# Antibody variants against UPF0102 protein HMPREF1141_3083

A phenylalanine on a strand, close to a proline and a neighbouring helix, marks the site studied here on UPF0102 protein HMPREF1141_3083 from Eubacteriales. The binder is an antibody Fv. All structures and binding changes are computational predictions, not experimental observations.

Target sequence: MDNHSGKTGETYVADLLEQRGCRILCRNYHSRFGEIDIIAQDGGYLVFVEVKTRGKRCFGVPQEAVTASKRRKLILTASQYLSEHDSGLQPRFDVAVVRTDEAEQVVLTEYFENAFDAEGCFA

Starting design: VH: QVQLQESGPGLVKPSQTLSLTCSFSGFSLDTYERGVGWIRQPSGKGLEWLAHIWMSGFEKYNPSLKSRLTISKDTSKNQVSLKITSVTAADTAVYFCAHIKIRSRSLDYWGQGTLVTVSS VL: DIQMTQSTSSLSASVGDRVTITCRASQSIHNSLNWYQQKPGKAVKLLIYYASKLQSGVPSRFSGSGSGTDYTLTISSLQQEDFATYFCQQGFGSPWTFGQGTKLEIK

Predicted complex (target, then binder):
Amino acid sequence: MDNHSGKTGETYVADLLEQRGCRILCRNYHSRFGEIDIIAQDGGYLVFVEVKTRGKRCFGVPQEAVTASKRRKLILTASQYLSEHDSGLQPRFDVAVVRTDEAEQVVLTEYFENAFDAEGCFA
Amino acid sequence: QVQLQESGPGLVKPSQTLSLTCSFSGFSLDTYERGVGWIRQPSGKGLEWLAHIWMSGFEKYNPSLKSRLTISKDTSKNQVSLKITSVTAADTAVYFCAHIKIRSRSLDYWGQGTLVTVSS
Amino acid sequence: DIQMTQSTSSLSASVGDRVTITCRASQSIHNSLNWYQQKPGKAVKLLIYYASKLQSGVPSRFSGSGSGTDYTLTISSLQQEDFATYFCQQGFGSPWTFGQGTKLEIK
């Protein structure tokens, strides 16, 4: 098996999304509130993907991937993207969790499709 | 509760500039999730989207009218304005403003509309 | 421009009827299709967004369906307050465009 030397977790996830038939629209989209790692089209969805890297200190606690503060920042940044682009695709927020294995290759450990609902962010 | 109300001149002479104001309440101007748009409906006809402005400040215009349209916001007054230059009888319509949710690209709350007649 | 066509301009029905109103886009709009109700003297009301999602406060007798280019609004059991004009609107591409409307009248 070829290793993924030189690839970031974000690039690895982007490649997997393309293999699944998604179209990558933008990477590392930035706003004053934060950054979205990958923006992709998945059929009728406009998907905003946060890529999280698990390190030695991380034991797979899902709460670290989807904190309320991080969700708010992602929603605000996505809203800026939507205001700048005429896309009618349905927004969806996904979280990909990756790690580096013993061979220094990036592996996907979890993918949370529709990881949170944006409707309550501004209550 | 989201509320919007249009105000305008009622009657405008051909070749003049039509100015419309949308006054709104019930939502914050500091959120990127919302916008305000303008739609018109000539008597007995369908609806035509004219322009919208997001609370982020980005503006979009109907390309068929873009050279004549200007949309702007006044955040201190909770108002969005539309100007249409060089009006003709074809611009006679009821003009609506509406709240837009960015996520759905839908016009989820509308004002009652204001009639503008272009006549000499 | 993406053209939205409502082939029926007027439709007659009775209270209690099941009514369908159709809307066709000139190209695929990926479910970015909204439905509105317009009555004289009242503000226009959003009913359905993203082809099938019910707007808050809208009665469940309203539903939307479709994909690609073909979309349908259904009223499962018509009520007296449902006599109105119905418009579809695409939000997929600029300019946003509306169908011509379908007026639902009492038979």
């Amino acid at each position: 098996m070829d290793n993924h030397s030189g690839k970031t977790g974000e690039t690895y996830v982007a490649d997997l999304l393309e293999q699944r038939g998604c179209r990558i629209l933008c990477r590392n989209y930035h706003s004053r509130f934060g950054e979205i790692d990958i923006i992709a089209q998945d059929g009728g969805y406009l998907v905003f993907v946060e890529v999280k890297t698990r390190g030695k200190r991380c034991f797979g606690v899902p709460q670290e991937a989807v904190t309320a503060s991080k969700r708010r920042k992602l929603i605000l940044t996505a809203s800026q993207y939507l205001s700048e682009h005429d896309s009618g695709l349905q927004p969806r927020f996904d979280v990909a969790v990756v790690r580096t294995d013993e061979a220094e290759q990036v592996v996907l450990t979890e993918y949370f499709e529709n990881a949170f609902d944006a409707e309550g962010c501004f209550a | 509760q989201v509320q919007l109300q249009e105000s305008g001149p009622g009657l405008v002479k051909p070749s003049q500039t039509l100015s419309l104001t949308c006054s709104f309440s019930g939502f914050s101007l500091d959120t990127y999730e919302r916008g305000v748009g303008w739609i018109r409906q000539p008597s007995g006809k369908g609806l035509e989207w004219l322009a919208h402005i997001w609370m982020s400040g980005f503006e979009k215009y109907n390309p068929s009218l873009k050279s004549r349209l200007t949309i702007s916001k006044d955040t201190s007054k909770n108002q969005v304005s539309l100007k249409i230059t060089s009006v003709t009888a074809a611009d006679t319509a009821v003009y609506f403003c509406a709240h837009i949710k960015i996520r759905s690209r839908s016009l989820d709350y509308w004002g009652q509309g204001t009639l503008v007649t272009v006549s000499s | 421009d993406i053209q939205m066509t409502q082939s029926t301009s007027s439709l007659s029905a009775s209270v209690g009827d099941r009514v369908t109103i159709t809307c066709r886009a000139s190209q695929s709009i990926h479910n970015s299709l909204n439905w509105y109700q317009q009555k004289p003297g009242k503000a226009v009301k959003l009913l359905i967004y993203y082809a099938s999602k019910l707007q808050s406060g809208v009665p469940s007798r309203f539903s939307g369906s479709g994909s690609g280019t073909d979309y349908t609004l259904t009223i499962s059991s018509l009520q007296q307050e449902d006599f109105a004009t119905y418009f579809c609107q695409q939000g997929f591409g600029s300019p946003w465009t509306f169908g011509q409307g379908t007026k639902l009248e009492i038979k």

The prefixes H: and L: mark the binder's heavy and light chains, and target residues carry no prefix. Numbering is sequential along each chain. Each mutant is built on and compared with the reference, the best design so far.

## 1. H:E33G

Relative to the starting design, H:E33G makes the predicted interaction weaker. The CDR-H1 glutamate rests against target F122, whereas the glycine mutant cannot be placed reliably. Lost side-chain contact or a looser loop could be responsible, but both explanations are tentative. The glutamate stays.

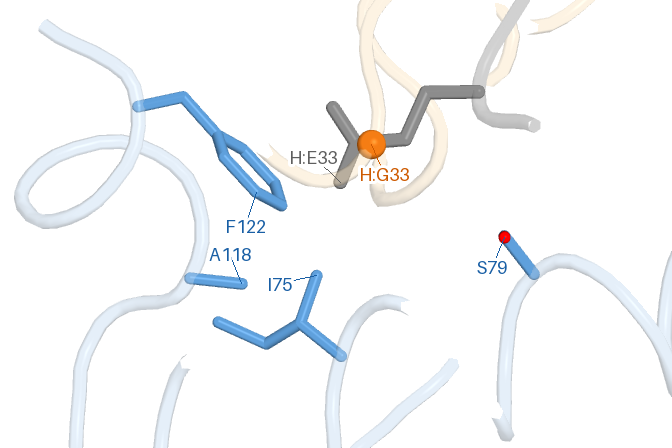
H:E33G near target I75, S79, A118 and F122, with the old side chain in gray, the new residue in orange and target residues in blue. Here and below, any dashes link polar atoms that lie close in one sampled model; some don't hold up in repeat predictions, and the text doesn't count them.

## 2. H:F58T

With H:F58T in CDR-H2, binding is expected to improve. Phenylalanine lies against target S83 and E84, while threonine only grazes S83. Elsewhere, H:E33 reaches L76, and L:Y49 meets E119 and hydrogen-bonds to it. Removing the ring may let the antibody settle more favorably. This mutant becomes the reference.

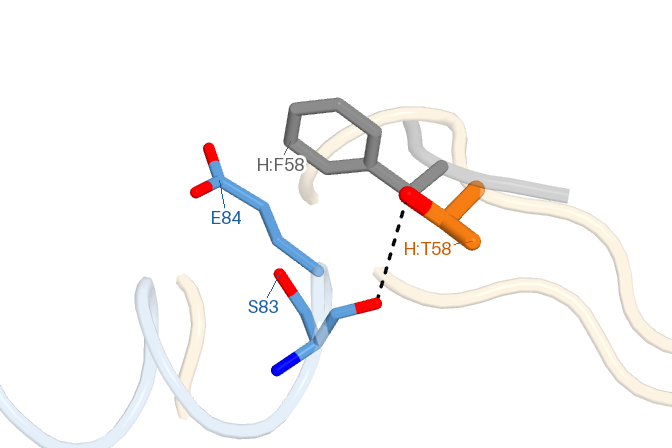
H:F58T beside target S83 and E84.

## 3. H:R105Y

H:R105Y: a far worse predicted binder. The CDR-H3 arginine hydrogen-bonds to the backbone of target S87; tyrosine instead leans on D86 and G88. H:H52 gains a hydrogen bond to D86, but the H:K60 salt bridge to that residue becomes a simple contact. H:E33 also loses L76, and H:I102 loses S79. The ring seems to disturb the polar network around this target loop, and the reference stands.

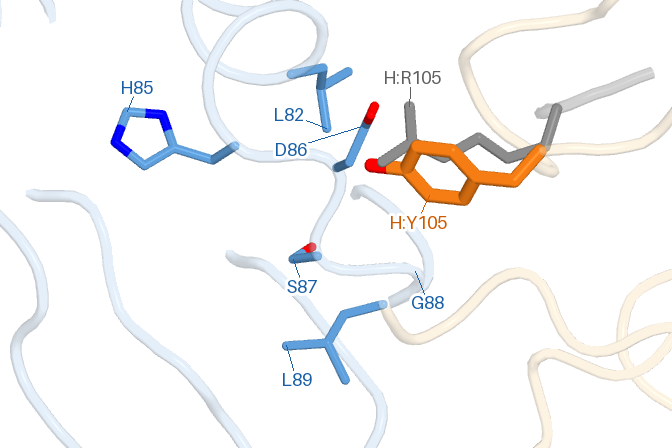
H:R105Y with target L82 and the loop from H85 to L89.

## 4. L:S32N

Against the reference, L:S32N makes the modelled interaction neither clearly stronger nor weaker. The CDR-L1 serine just brushes target G88, and the longer asparagine hydrogen-bonds to its backbone. A salt bridge also appears between H:K101 and E119. These gains may only repay the cost of shedding water. The replacement is not kept.

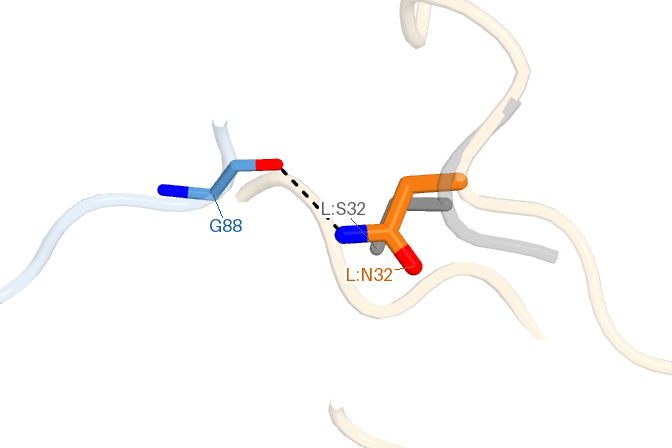
L:S32N next to target G88.

## 5. H:R105L

If H:R105L is introduced, binding is predicted to weaken sharply. Leucine touches target G88 but cannot make arginine's hydrogen bond to the S87 backbone. H:E33 loses F122, and L:Y49 lets go of E119. Since aromatic and aliphatic replacements both fare badly, this loop probably favors arginine's long reach and hydrogen-bond donors. Arginine remains.

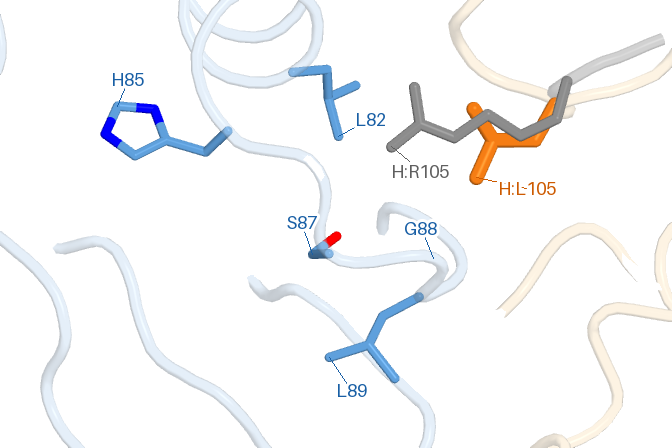
H:R105L among target L82, H85, S87, G88 and L89.

## 6. H:M55F

H:M55F: a better binder, by prediction. The CDR-H2 methionine has no stable contact with the target, while phenylalanine sits against S79 on the helix. H:T58 gains firmer contact with S83, although H:E33 leaves L76 and L:Y49 no longer rests against E119. A rigid ring plausibly covers the helix better than a flexible chain. The new reference carries H:F58T and H:M55F.

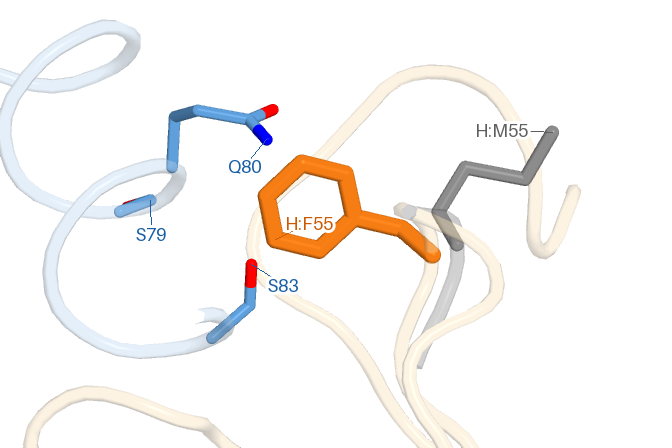
H:M55F alongside target S79, Q80 and S83.

## 7. H:E33L

Compared with the reference, H:E33L weakens the computed interaction. Leucine touches target F122 just as glutamate does, and the only loss is between H:T58 and S83, so the contacts explain little. Taken with the glycine mutant, the result suggests that glutamate's charge or polarity matters. Leucine is dropped.

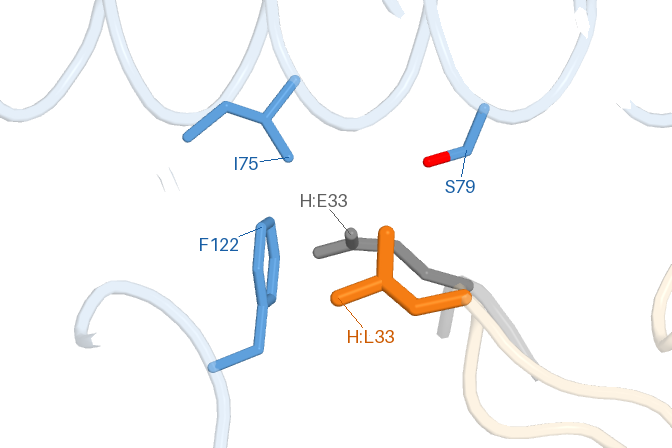
H:E33L with target I75, S79 and F122.

## 8. L:S94M

With L:S94M in CDR-L3, binding is expected to stay about the same. Serine hardly reaches target D86; methionine lies against it, while H:T58 loses its contact with S83. A nonpolar side chain probably gains little beside a carboxylate. The reference is unchanged.

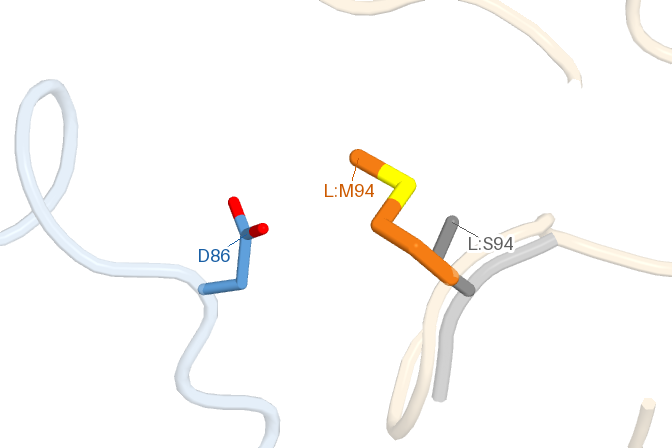
L:S94M beside target D86.

## 9. H:R103F

H:R103F: a far better predicted binder. The CDR-H3 arginine contacts target P91 and A118. Phenylalanine keeps both and adds I75, A78, S79 and L82 on the helix, along with F93 on the strand. The ring appears to fill a largely hydrophobic pocket that suits a charged group poorly. H:E33 also gains a salt bridge to R72, while L:F92 loses a backbone-to-backbone hydrogen bond with G88. The replacement joins H:F58T and H:M55F in the reference.

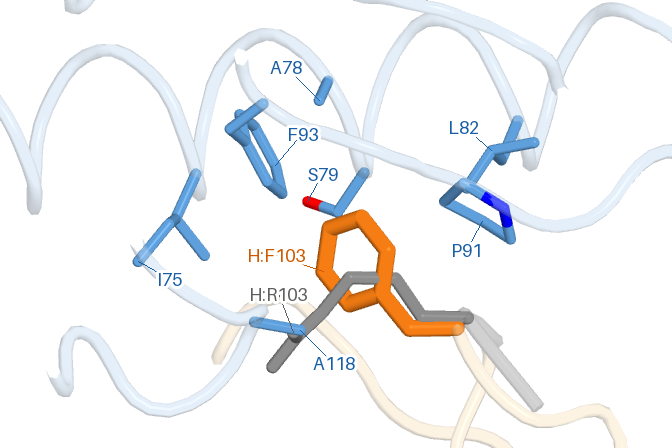
H:R103F among target I75, A78, S79, L82, P91, F93 and A118.

## 10. L:H30Y

Relative to the reference, L:H30Y leaves the predicted interaction about as strong. Either ring at this CDR-L1 position rests on target G44, so the local contact changes little. H:K101 gains a salt bridge to E119 without evident benefit. Histidine stays.

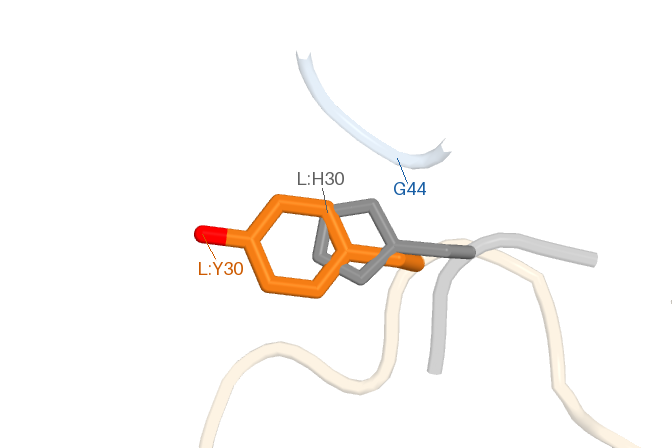
L:H30Y next to target G44.

## 11. H:F103L

If H:F103L is introduced, modelled binding weakens. Leucine retains only target P91, giving up the helix contacts, F93 and A118. The salt bridge from H:E33 to R72 goes too. Hydrophobic character alone seems insufficient without the size and flat shape of the ring. Phenylalanine is retained.

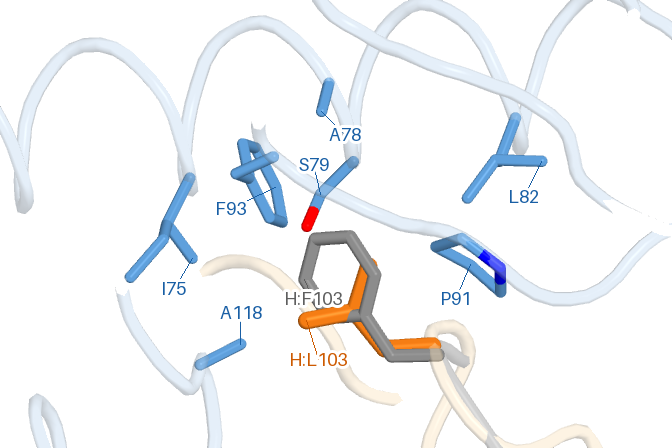
H:F103L with target I75, A78, S79, L82, P91, F93 and A118.

## 12. H:I102E

H:I102E: a far worse binder in the prediction. Glutamate keeps the CDR-H3 isoleucine's contacts with target S79, L82 and S83, and adds hydrogen bonds to S79 and the S83 backbone. H:Y32 and H:E33 also engage S79, and L:F92 regains its backbone bond to G88, but the H:E33 salt bridge to R72 breaks. Burying a charge beside L82 probably costs more than the new bonds return. The reference stands.

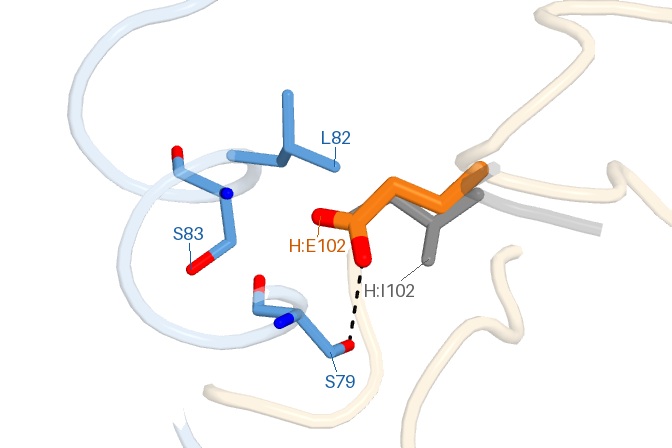
H:I102E against target S79, L82 and S83.

## 13. L:H30T

Against the reference, L:H30T makes no clear difference to computed binding. Threonine preserves the contact with target G44, H:K101 forms a salt bridge to E119, and the L:F92 backbone bonds to that of G88. Histidine, tyrosine and threonine fare alike, which suggests a tolerant position. The replacement is set aside.

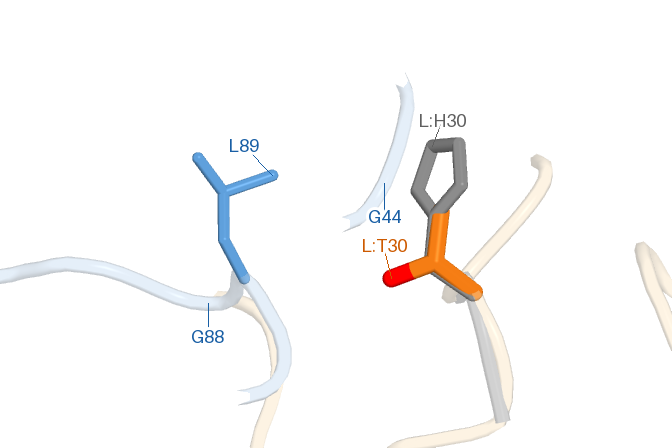
L:H30T near target G44, G88 and L89.

## 14. H:F103I

With H:F103I, binding is expected to weaken. Isoleucine keeps target P91 and F93 and picks up F122, but loses the helix and A118. H:R105 also loses a hydrogen bond to the G88 backbone. Like leucine, isoleucine seems too small to span the pocket from strand to helix, and it is not carried forward.

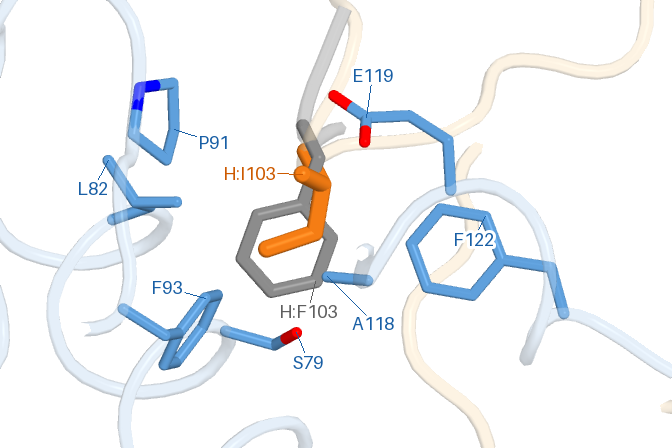
H:F103I among target S79, L82, P91, F93, A118, E119 and F122.

## 15. L:N31H

L:N31H: essentially no change in predicted binding. The CDR-L1 asparagine only skims target Q90, and histidine finds no lasting partner, so this position probably contributes little. The salt bridge between H:K101 and E119 appears again without a clear gain. Asparagine stays.

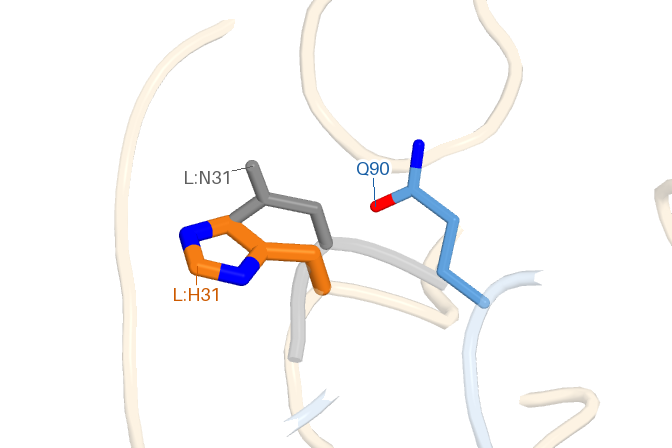
L:N31H near target Q90.

## 16. H:W54T

Relative to the reference, H:W54T makes the modelled interaction far weaker. Both residues touch target S83 from CDR-H2. H:F55 takes over the F33 contact from H:Y32, H:E33 loses its salt bridge to R72, and L:F92 gains the backbone bond to G88. These shifts only partly explain so large a drop; the bulky indole may also brace the neighbouring loops. Tryptophan is kept.

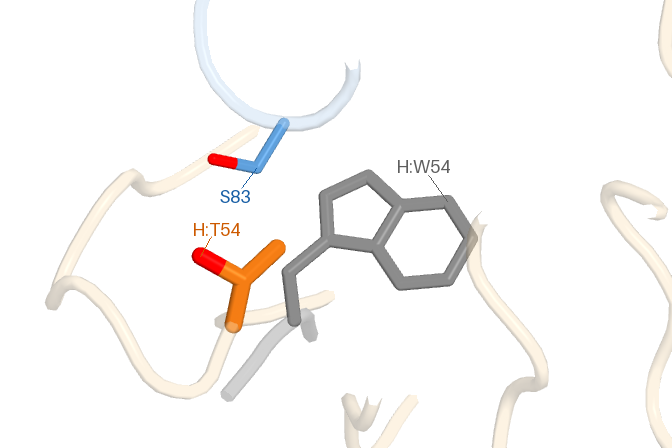
H:W54T beside target S83.

## Final design

The best design is mutant 9, which combines H:F58T, H:M55F and H:R103F. It is predicted to bind far better than the starting design, and its interface is modelled with confidence.

Final sequence: VH: QVQLQESGPGLVKPSQTLSLTCSFSGFSLDTYERGVGWIRQPSGKGLEWLAHIWFSGTEKYNPSLKSRLTISKDTSKNQVSLKITSVTAADTAVYFCAHIKIFSRSLDYWGQGTLVTVSS VL: DIQMTQSTSSLSASVGDRVTITCRASQSIHNSLNWYQQKPGKAVKLLIYYASKLQSGVPSRFSGSGSGTDYTLTISSLQQEDFATYFCQQGFGSPWTFGQGTKLEIK

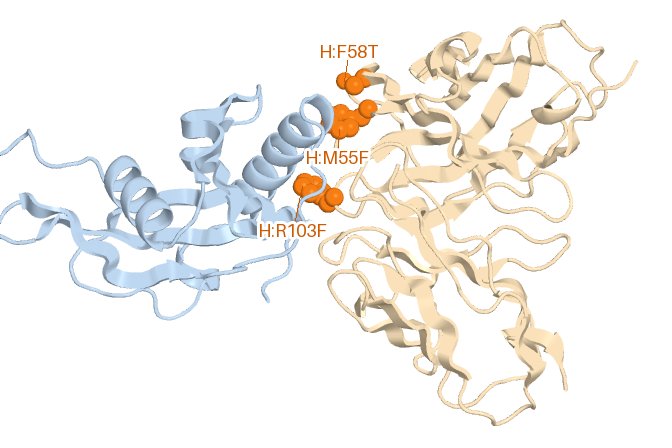
The whole final complex, with the target in pale blue, the binder in pale orange and the side chains that differ from the start as orange spheres.

## What this target wants from a binder

The predictions favor an interface carried by the heavy chain. In CDR-H3, they call for an aromatic ring at H:103 to bridge the target helix and the strand bearing P91 and F93. They also favor nonpolar isoleucine at H:102 against L82, and arginine at H:105 to hydrogen-bond to the loop backbone around G88.

In CDR-H2, large aromatics are preferred at H:54 and H:55, over S79 and S83, while the smaller threonine beats phenylalanine at H:58. Glutamate is the best residue tried at H:33, where it ends up paired with R72. The hydrogen bond from H:S56 to S83 and the salt bridge from H:K60 to D86 are present in the final design, though neither is tested directly.

The light-chain positions tried, L:30, L:31, L:32 and L:94, make little predicted difference. The changes to avoid are a carboxylate at H:102, smaller aliphatic residues or arginine at H:103, a small residue at H:54, and loss of H:R105 or H:E33. Extra hydrogen bonds or salt bridges alone are no assurance of better predicted binding.